Engineer: The surface in question is a run of helices and a connecting loop on MobC, the plasmid mobilization relaxosome protein from Megamonas, in a sequence that may be one domain of it. A 70-residue minibinder covers it. These are the two chains, each numbered along its own sequence.
Target: MKKKSPRLQLNIRLTPEQNELIKQKLEQTQISKTQLIIDSINNNPIYIIPNLEQTISQIKYLGNKVNELSNKIETKDENTEKLLQEIQQGCDEFWQLLKSLKQEKQKQV
Starting binder: MEREIKELAEEFGERMMRFLEPIIEFLRRLLEEVEGDEEFREEREEIRELIEEAEAHIEKLEELFEEIRR

Folding the sequences together gives this model.
């Protein structure tokens, strides 16, 4: 058996709604409060990547605008058409990455 | 588990950079095709704004990438 590390206390104040949410998660997962908190911190990429949701929204906006402009303005250059294809492929890859981030969060909760 | 999330964040940043760079180049080429064309005056203004927005996102991503490397 490994020697136990010293234990520290974390004191937080919760609303009744926050406390009920924590209780529900503990019942669903059958883990300790400490483990729930540590797992939630380690497995939520939104808290680790600042401005992630704002950046996602701006990327969606840009992709939509590229598509709109490509329909209004006819491109005559093969290199420009290749760029449009790269952008459309990048949008698909970006959405797959977002799905992976959401799936990792759900699997660990 | 902390490493797994950090690796996903780094991959996200790299894919965003590879997505934004072609967008900026595409928009610049499109702007050149409609330069001086009064029919597309509103689109020219929109393209310039989109380029500025995309360049700002690249700057934010570079800052985020530096923080992830810490």
């Amino acid at each position: 058996m490994k020697k136990k590390s010293p234990r520290l206390q974390l004191n937080i104040r919760l609303t009744p709604e926050q406390n009920e949410l924590i209780k529900q998660k503990l019942e669903q997962t059958q883990i300790s409060k400490t483990q729930l908190i540590i797992d939630s911190i380690n497995n939520n990429p939104i808290y680790i990547i600042p401005n992630l949701e704002q950046t996602i929204s701006q990327i969606k906006y840009l992709g939509n605008k590229v598509n709109e402009l490509s329909n209004k303005i006819e491109t005559k250059d093969e290199n420009t058409e290749k760029l449009l294809q790269e952008i459309q492929q990048g949008c698909d890859e970006f959405w797959q990455l977002l799905k992976s981030l959401k799936q990792e969060k759900q699997k660990q909760v | 588990m902390e490493r797994e999330i950090k690796e996903l964040a780094e991959e996200f940043g790299e894919r965003m950079m590879r997505f934004l760079e072609p967008i900026i180049e595409f928009l610049r080429r499109l702007l050149e095709e409609v330069e001086g064309d009064e029919e597309f005056r509103e689109e020219r203004e929109e393209i310039r704004e989109l380029i500025e927005e995309a360049e700002a996102h690249i700057e934010k991503l570079e800052e985020l990438f530096e923080e992830i490397r810490r």
What does the binder meet there?

Analyst: Mostly a greasy strip with charges along its edges. Target L52, I59, L62, V66, L69, I87, F94 and L97 supply the oily part; target K65, K72, D77, E86 and E93 supply charge. The binder's helix 1 runs along much of the strip, with F12, M16, F19, I23 and F26 facing it, while helix 2 adds E46, I47, L50 and H57. Everything said here about structure and binding is inferred by computation, not observed in an experiment.

Engineer: The first variant is F12L+F26R+E46I. F12 touches target L52, F94 and L97; F26 sits among V66, T80, L83, L84 and I87; E46 forms a salt bridge with K65, though E68 is close by. I'm curious whether this leaves the target bound more firmly than the working design does.

Analyst: No, it is predicted to bind far less firmly. The model finds no placement it can trust, so there are no new contacts to read. One likely problem is R26, which would bring a charge into an oily pocket, but the three mutations can't be separated.

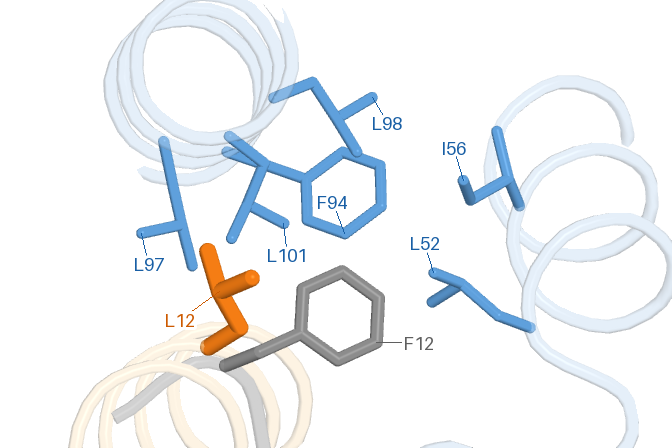
Close-up of binder F12L, laid onto the earlier design's pose, with the old side chain gray, the new one orange and target L52, I56, F94, L97, L98 and L101 blue. Throughout, dashed lines are the polar contacts of just the one model drawn; the description keeps to bonds found in a majority of the models.

Engineer: The starting design stands, then. Next is A54L, on helix 2, where the small A54 only grazes target L62. Does it improve complementarity at the interface?

Analyst: No, predicted binding worsens. L54 does settle against L62, but A9 loses its contact with target I49 and R29 its salt bridge with D77. The bulkier side chain may cost more elsewhere than it earns locally.

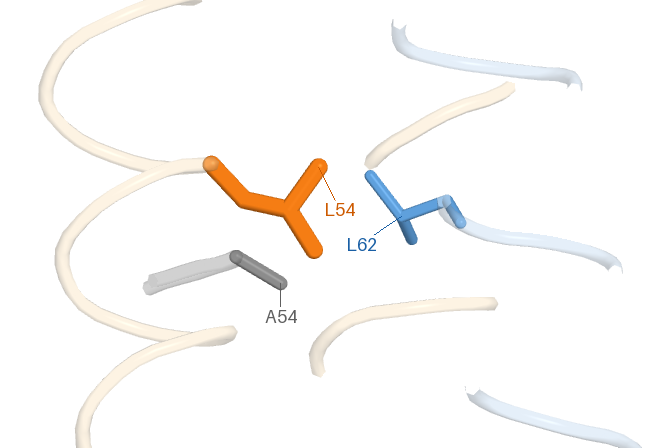
Close-up of binder A54L with target L62.

Engineer: I5E+L20F changes helix 1 twice. I5 rests on target N43 and P45, and L20 has only a marginal contact with L62. Does the pair reduce binding?

Analyst: No, it is predicted to increase it, so this becomes the working design. E5 now lies against target N42 and I48, while F20 reaches Q58 and L62. R15 also gains a salt bridge with E93. A polar residue beside N42 and a larger greasy one over L62 both seem suitable, though the gain can't be divided between them.

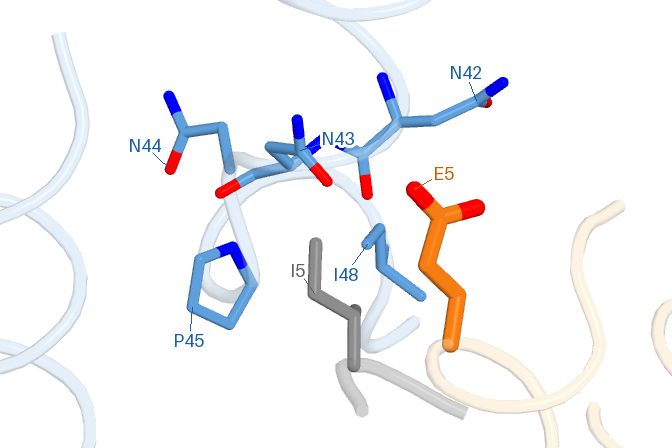
Close-up of binder I5E with target N42, N43, N44, P45 and I48.

Engineer: From there, F20W+E46W. F20 covers target Q58 and L62; E46 holds its salt bridge with K65, near E68. Would you expect firmer binding than the working design gives?

Analyst: No, far weaker binding is predicted. W20 keeps the old contacts and adds I59, while W46 lies over K65, E68 and L69. What disappears is the charge pairing with K65, a plausible part of the loss, but the pair leaves the blame unassigned.

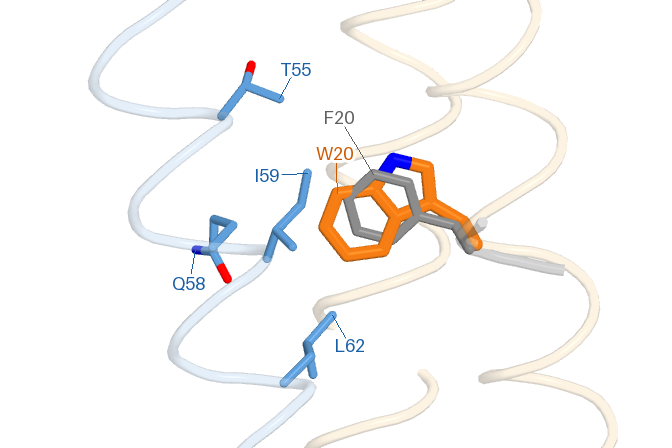
Close-up of binder F20W with target T55, Q58, I59 and L62.

Engineer: E2D is a small change near the start of helix 1, where E2 has no steady contact with the target. Does it improve the fit?

Analyst: No, predicted binding is about the same. D2 has no steady contact either, and it keeps the negative charge, so little changes at the interface.

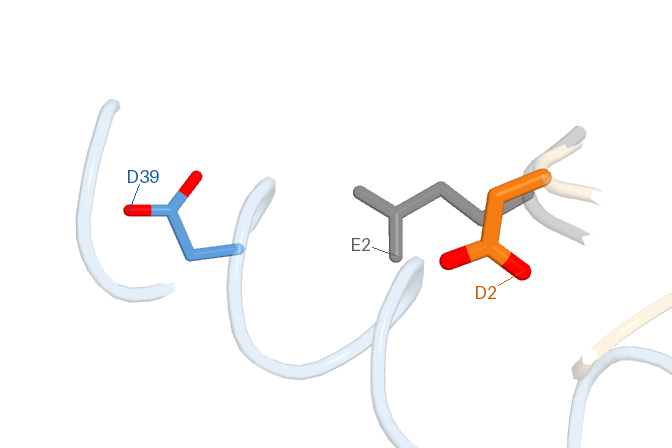
Close-up of binder E2D with target D39.

Engineer: E25W+I68T touches both helices. E25 lies against target L83, and I68 against P50. Does this variant reduce binding?

Analyst: Yes, it is expected to. W25 finds no steady partner, and T68 moves to target I48. Losing the greasy I68 beside P50 could contribute, but the two mutations aren't tested apart.

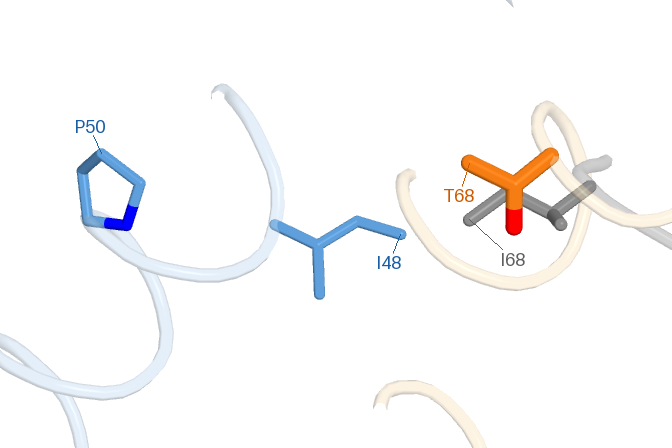
Close-up of binder I68T with target I48 and P50.

Engineer: Back to position 2 with E2L, which swaps a charge for a greasy side chain where nothing on the target is steadily touched. Is the target held more firmly?

Analyst: No, about as firmly, by prediction. L2 also lacks a steady contact, so this spot seems to matter little to the interface.

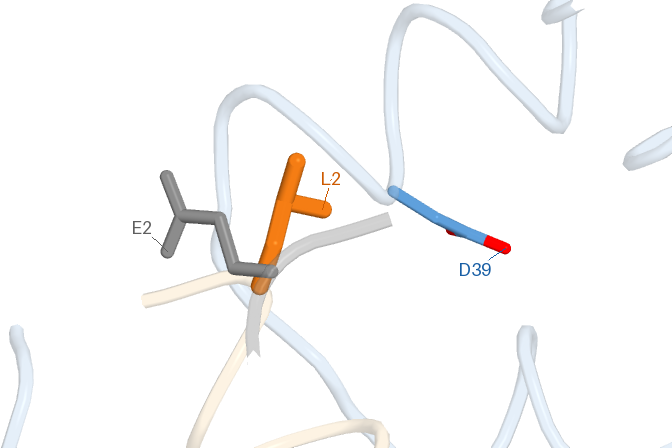
Close-up of binder E2L with target D39.

Engineer: E53S is on helix 2, where E53 just brushes target Q58 and Y61. Is complementarity any better?

Analyst: No, the prediction is essentially unchanged. S53 gains a hydrogen bond to Q58, but E5 loses I48 and L8 loses P45. Those shifts may offset one another.

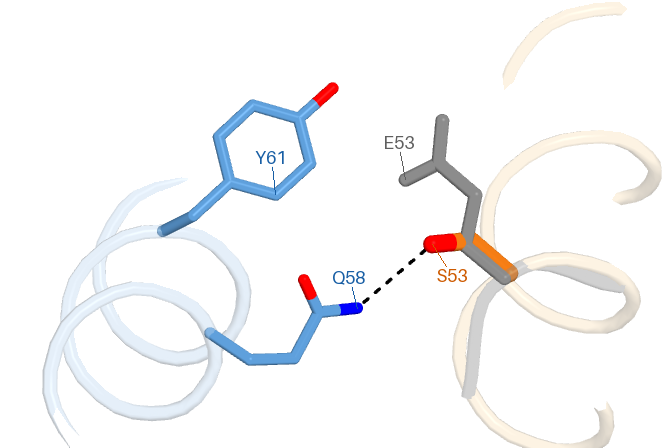
Close-up of binder E53S with target Q58 and Y61.

Engineer: R15M+I23M+E53I is a triple. R15 pairs with target E93 and lies on L97, I23 touches L62 and I87, and E53 barely meets Q58 and Y61. Does it cost binding?

Analyst: No, binding is predicted to hold at about the same level. M15 still touches E93 and L97 but without the salt bridge, M23 adds V66 to its contacts, and I53 reaches L62. Gains and losses may be cancelling, which a triple can't prove.

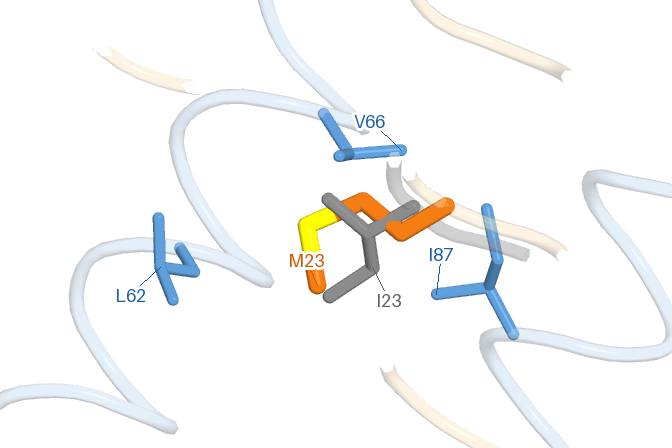
Close-up of binder I23M with target L62, V66 and I87.

Engineer: F12Y adds a hydroxyl to a ring that sits among target I49, L52, F94, L97 and L101. Does the target end up bound more firmly?

Analyst: No, the modelled binding is about equal. Y12 keeps all of those neighbours except L101. Retaining the aromatic ring probably explains why so little changes.

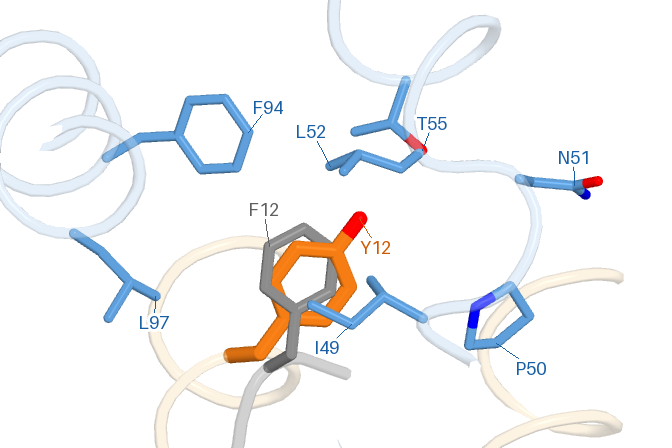
Close-up of binder F12Y with target I49, P50, N51, L52, T55, F94 and L97.

Engineer: L50N+H57N puts two asparagines on helix 2. L50 covers target Y61, L62 and K65; H57 touches Q54, T55 and Q58 and hydrogen-bonds to T55. Is this a better match?

Analyst: No, it is predicted to be worse. N50 keeps only L62, and N57 merely skims Q58. A polar side chain is a poor replacement for leucine over L62, though H57N may share the cost.

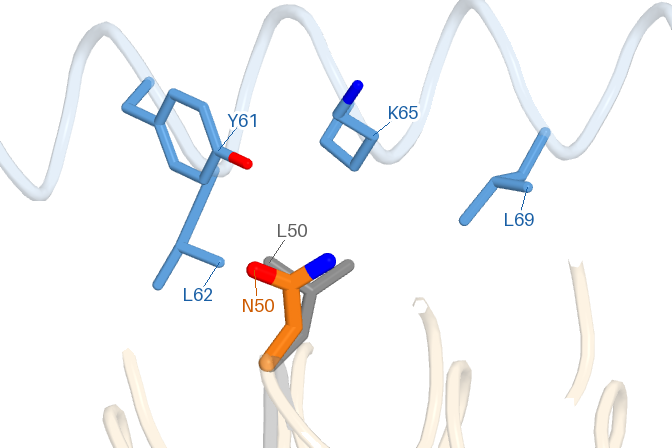
Close-up of binder L50N with target Y61, L62, K65 and L69.

Engineer: R29L removes a positive charge from helix 1. In the working design R29 rests on target T80. Does that weaken binding?

Analyst: No, the expected binding stays about the same. L29 makes only light contact with N79, T80 and L83. R29 has no salt bridge in this version of the design, so there may be little to lose.

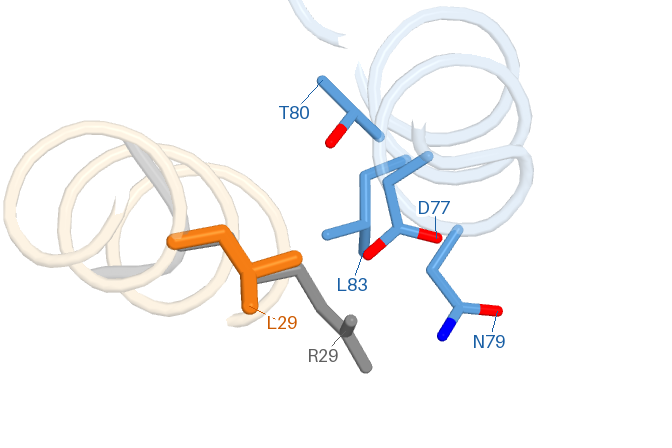
Close-up of binder R29L with target D77, N79, T80 and L83.

Engineer: In R15W+L61V, R15 gives up its salt bridge with target E93 and its contact with L97, and L61 starts with only faint touches on P50, N51 and T55. Is the result a firmer hold?

Analyst: No, the predicted hold is about as firm. W15 moves onto G90 and F94, and V61 still grazes N51 and T55. Aromatic contact with F94 may make up for the lost charge pair.

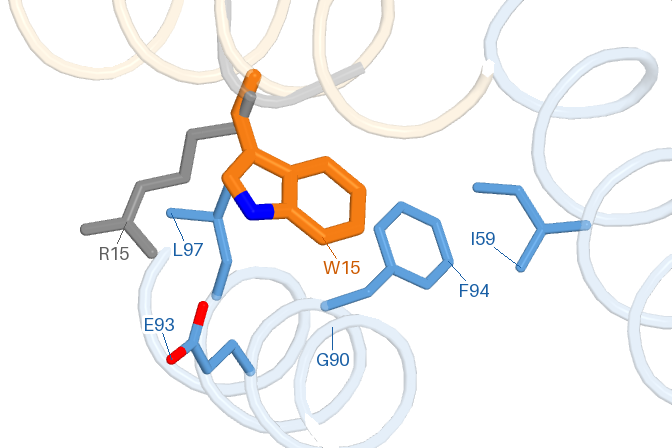
Close-up of binder R15W with target I59, G90, E93, F94 and L97.

Engineer: F12N+L50F changes both helices. F12 sits among target I49, L52, F94, L97 and L101, and L50 on Y61, L62 and K65. Does the interface fit better?

Analyst: No, binding is predicted to be far worse, with no placement the model trusts and so no contacts to compare. N12 would set a polar group in a greasy pocket, a likely fault, but L50F may be at fault too.

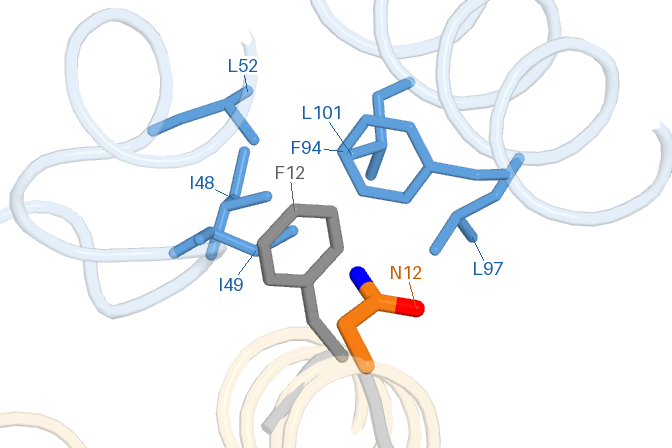
Close-up of binder F12N with target I48, I49, L52, F94, L97 and L101.

Engineer: I23M now comes alone, with I23 against target L62 and I87. Does it reduce binding?

Analyst: No, it is predicted to strengthen it, and I23M joins the working design. M23 keeps both contacts and adds V66. A longer, flexible, greasy side chain seems to suit this oily patch. R15 also trades its salt bridge with E93 for a hydrogen bond to that residue's backbone.

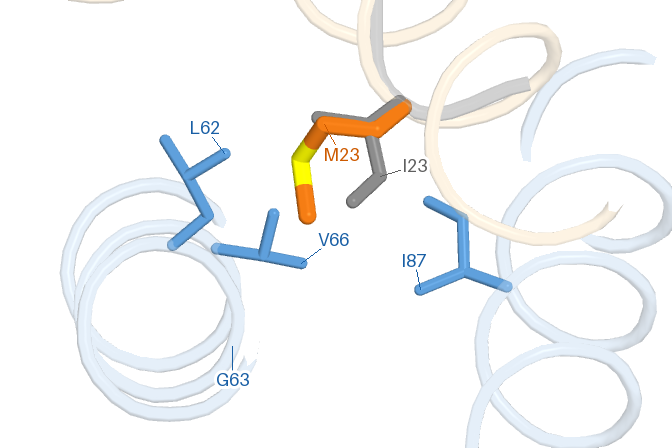
Close-up of binder I23M with target L62, G63, V66 and I87.

Engineer: Then F26L, by itself. F26 is surrounded by target V66, T80, L83, L84 and I87. Would leucine hold more firmly?

Analyst: No, less firmly, according to the prediction. L26 touches the same five residues, so the contact list doesn't explain the drop. Losing the ring's bulk is one possibility.

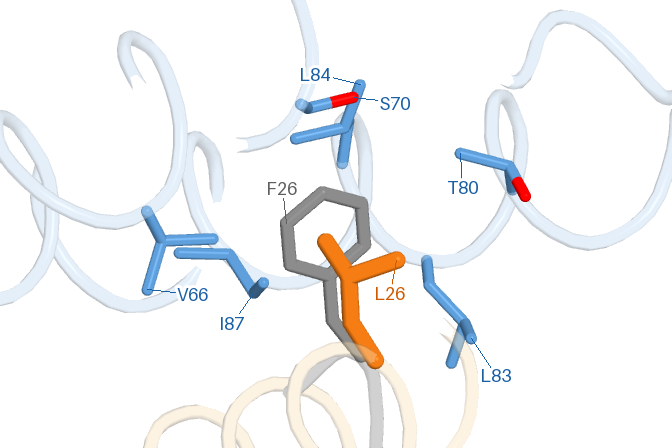
Close-up of binder F26L with target V66, S70, T80, L83, L84 and I87.

Engineer: F20P replaces the phenylalanine that lies on target Q58, I59 and L62. Does it improve the match?

Analyst: No, predicted binding worsens. P20 barely reaches L62. Proline also tends to disrupt a helix, and this one sits within helix 1.

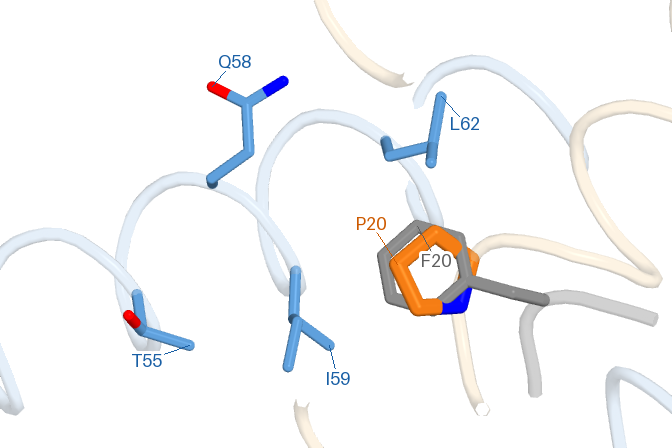
Close-up of binder F20P with target T55, Q58, I59 and L62.

Engineer: A9S+F12A+F26L trims helix 1. A9 grazes target I48, F12 fills the space between I49, L52, F94, L97, L98 and L101, and F26 has the neighbours just described. Does binding suffer?

Analyst: Yes, the model expects weaker binding. S9 has no steady contact, A12 only brushes F94 and L97, and L26 keeps its neighbours. The lost bulk at position 12 is a reasonable suspect, but F26L is already predicted to hurt alone.

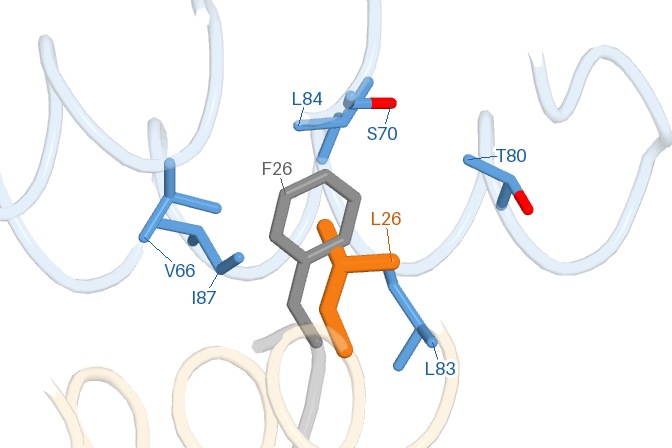
Close-up of binder F26L, from the variant with A9S and F12A, with target V66, S70, T80, L83, L84 and I87.

Engineer: F19L+P22K+F26L puts F26L in different company. F19 touches target I59, L62, I87 and C91; P22 lies on E86 and I87; F26 is as before. Is the target bound more firmly?

Analyst: Yes, more firmly, by prediction, and this becomes the working design. L19 spreads over I59, I87, G90, C91 and F94, L26 keeps its contacts, and K22 touches L83 and I87 while forming a salt bridge with E86. Opposite charges suit each other there, but the credit belongs to the set.

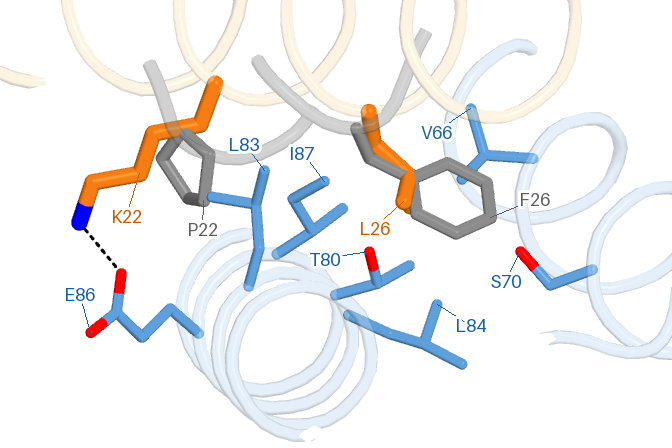
Close-up of binder F26L and P22K with target V66, S70, T80, L83, L84, E86 and I87.

Engineer: Where does that leave the design?

Analyst: This variant is the overall best, predicted to bind far better than the start. It carries I5E, F19L, L20F, P22K, I23M and F26L.
Final binder: MEREEKELAEEFGERMMRLFEKMIELLRRLLEEVEGDEEFREEREEIRELIEEAEAHIEKLEELFEEIRR

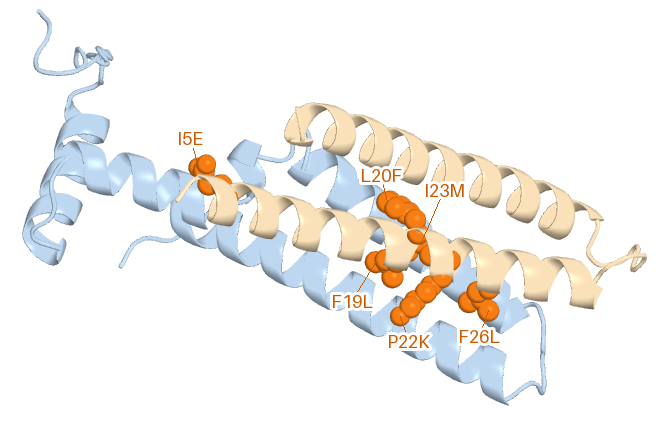
The whole final complex, with the target pale blue, the binder pale orange and the side chains that differ from the start shown as orange spheres.

Engineer: So what does this target want from a binder?

Analyst: The predictions favor a greasy ridge on helix 1. Position 12 wants an aromatic ring among target L52, F94 and L97: tyrosine holds level, while variants with leucine, asparagine or alanine there all fall, though always alongside other mutations. Position 20 favors phenylalanine over L62 and disfavors proline. Position 23 favors methionine, the clearest single gain. Position 26 needs a greasy side chain, but leucine pays off only in company with F19L and P22K.

Charge belongs at the rim. K22 facing target E86 and E46 facing K65 look worth keeping, though neither is tested alone. R15 pairs with E93, yet variants replacing it hold level, so it seems helpful rather than essential. On helix 2, leucine at 50 looks preferable to asparagine, again with doubt because H57N came too, and position 54 is better left small.

What to avoid is polarity or charge in the oily strip, and added bulk where the helices already fit. Position 2 tolerates change, so effort is better spent elsewhere.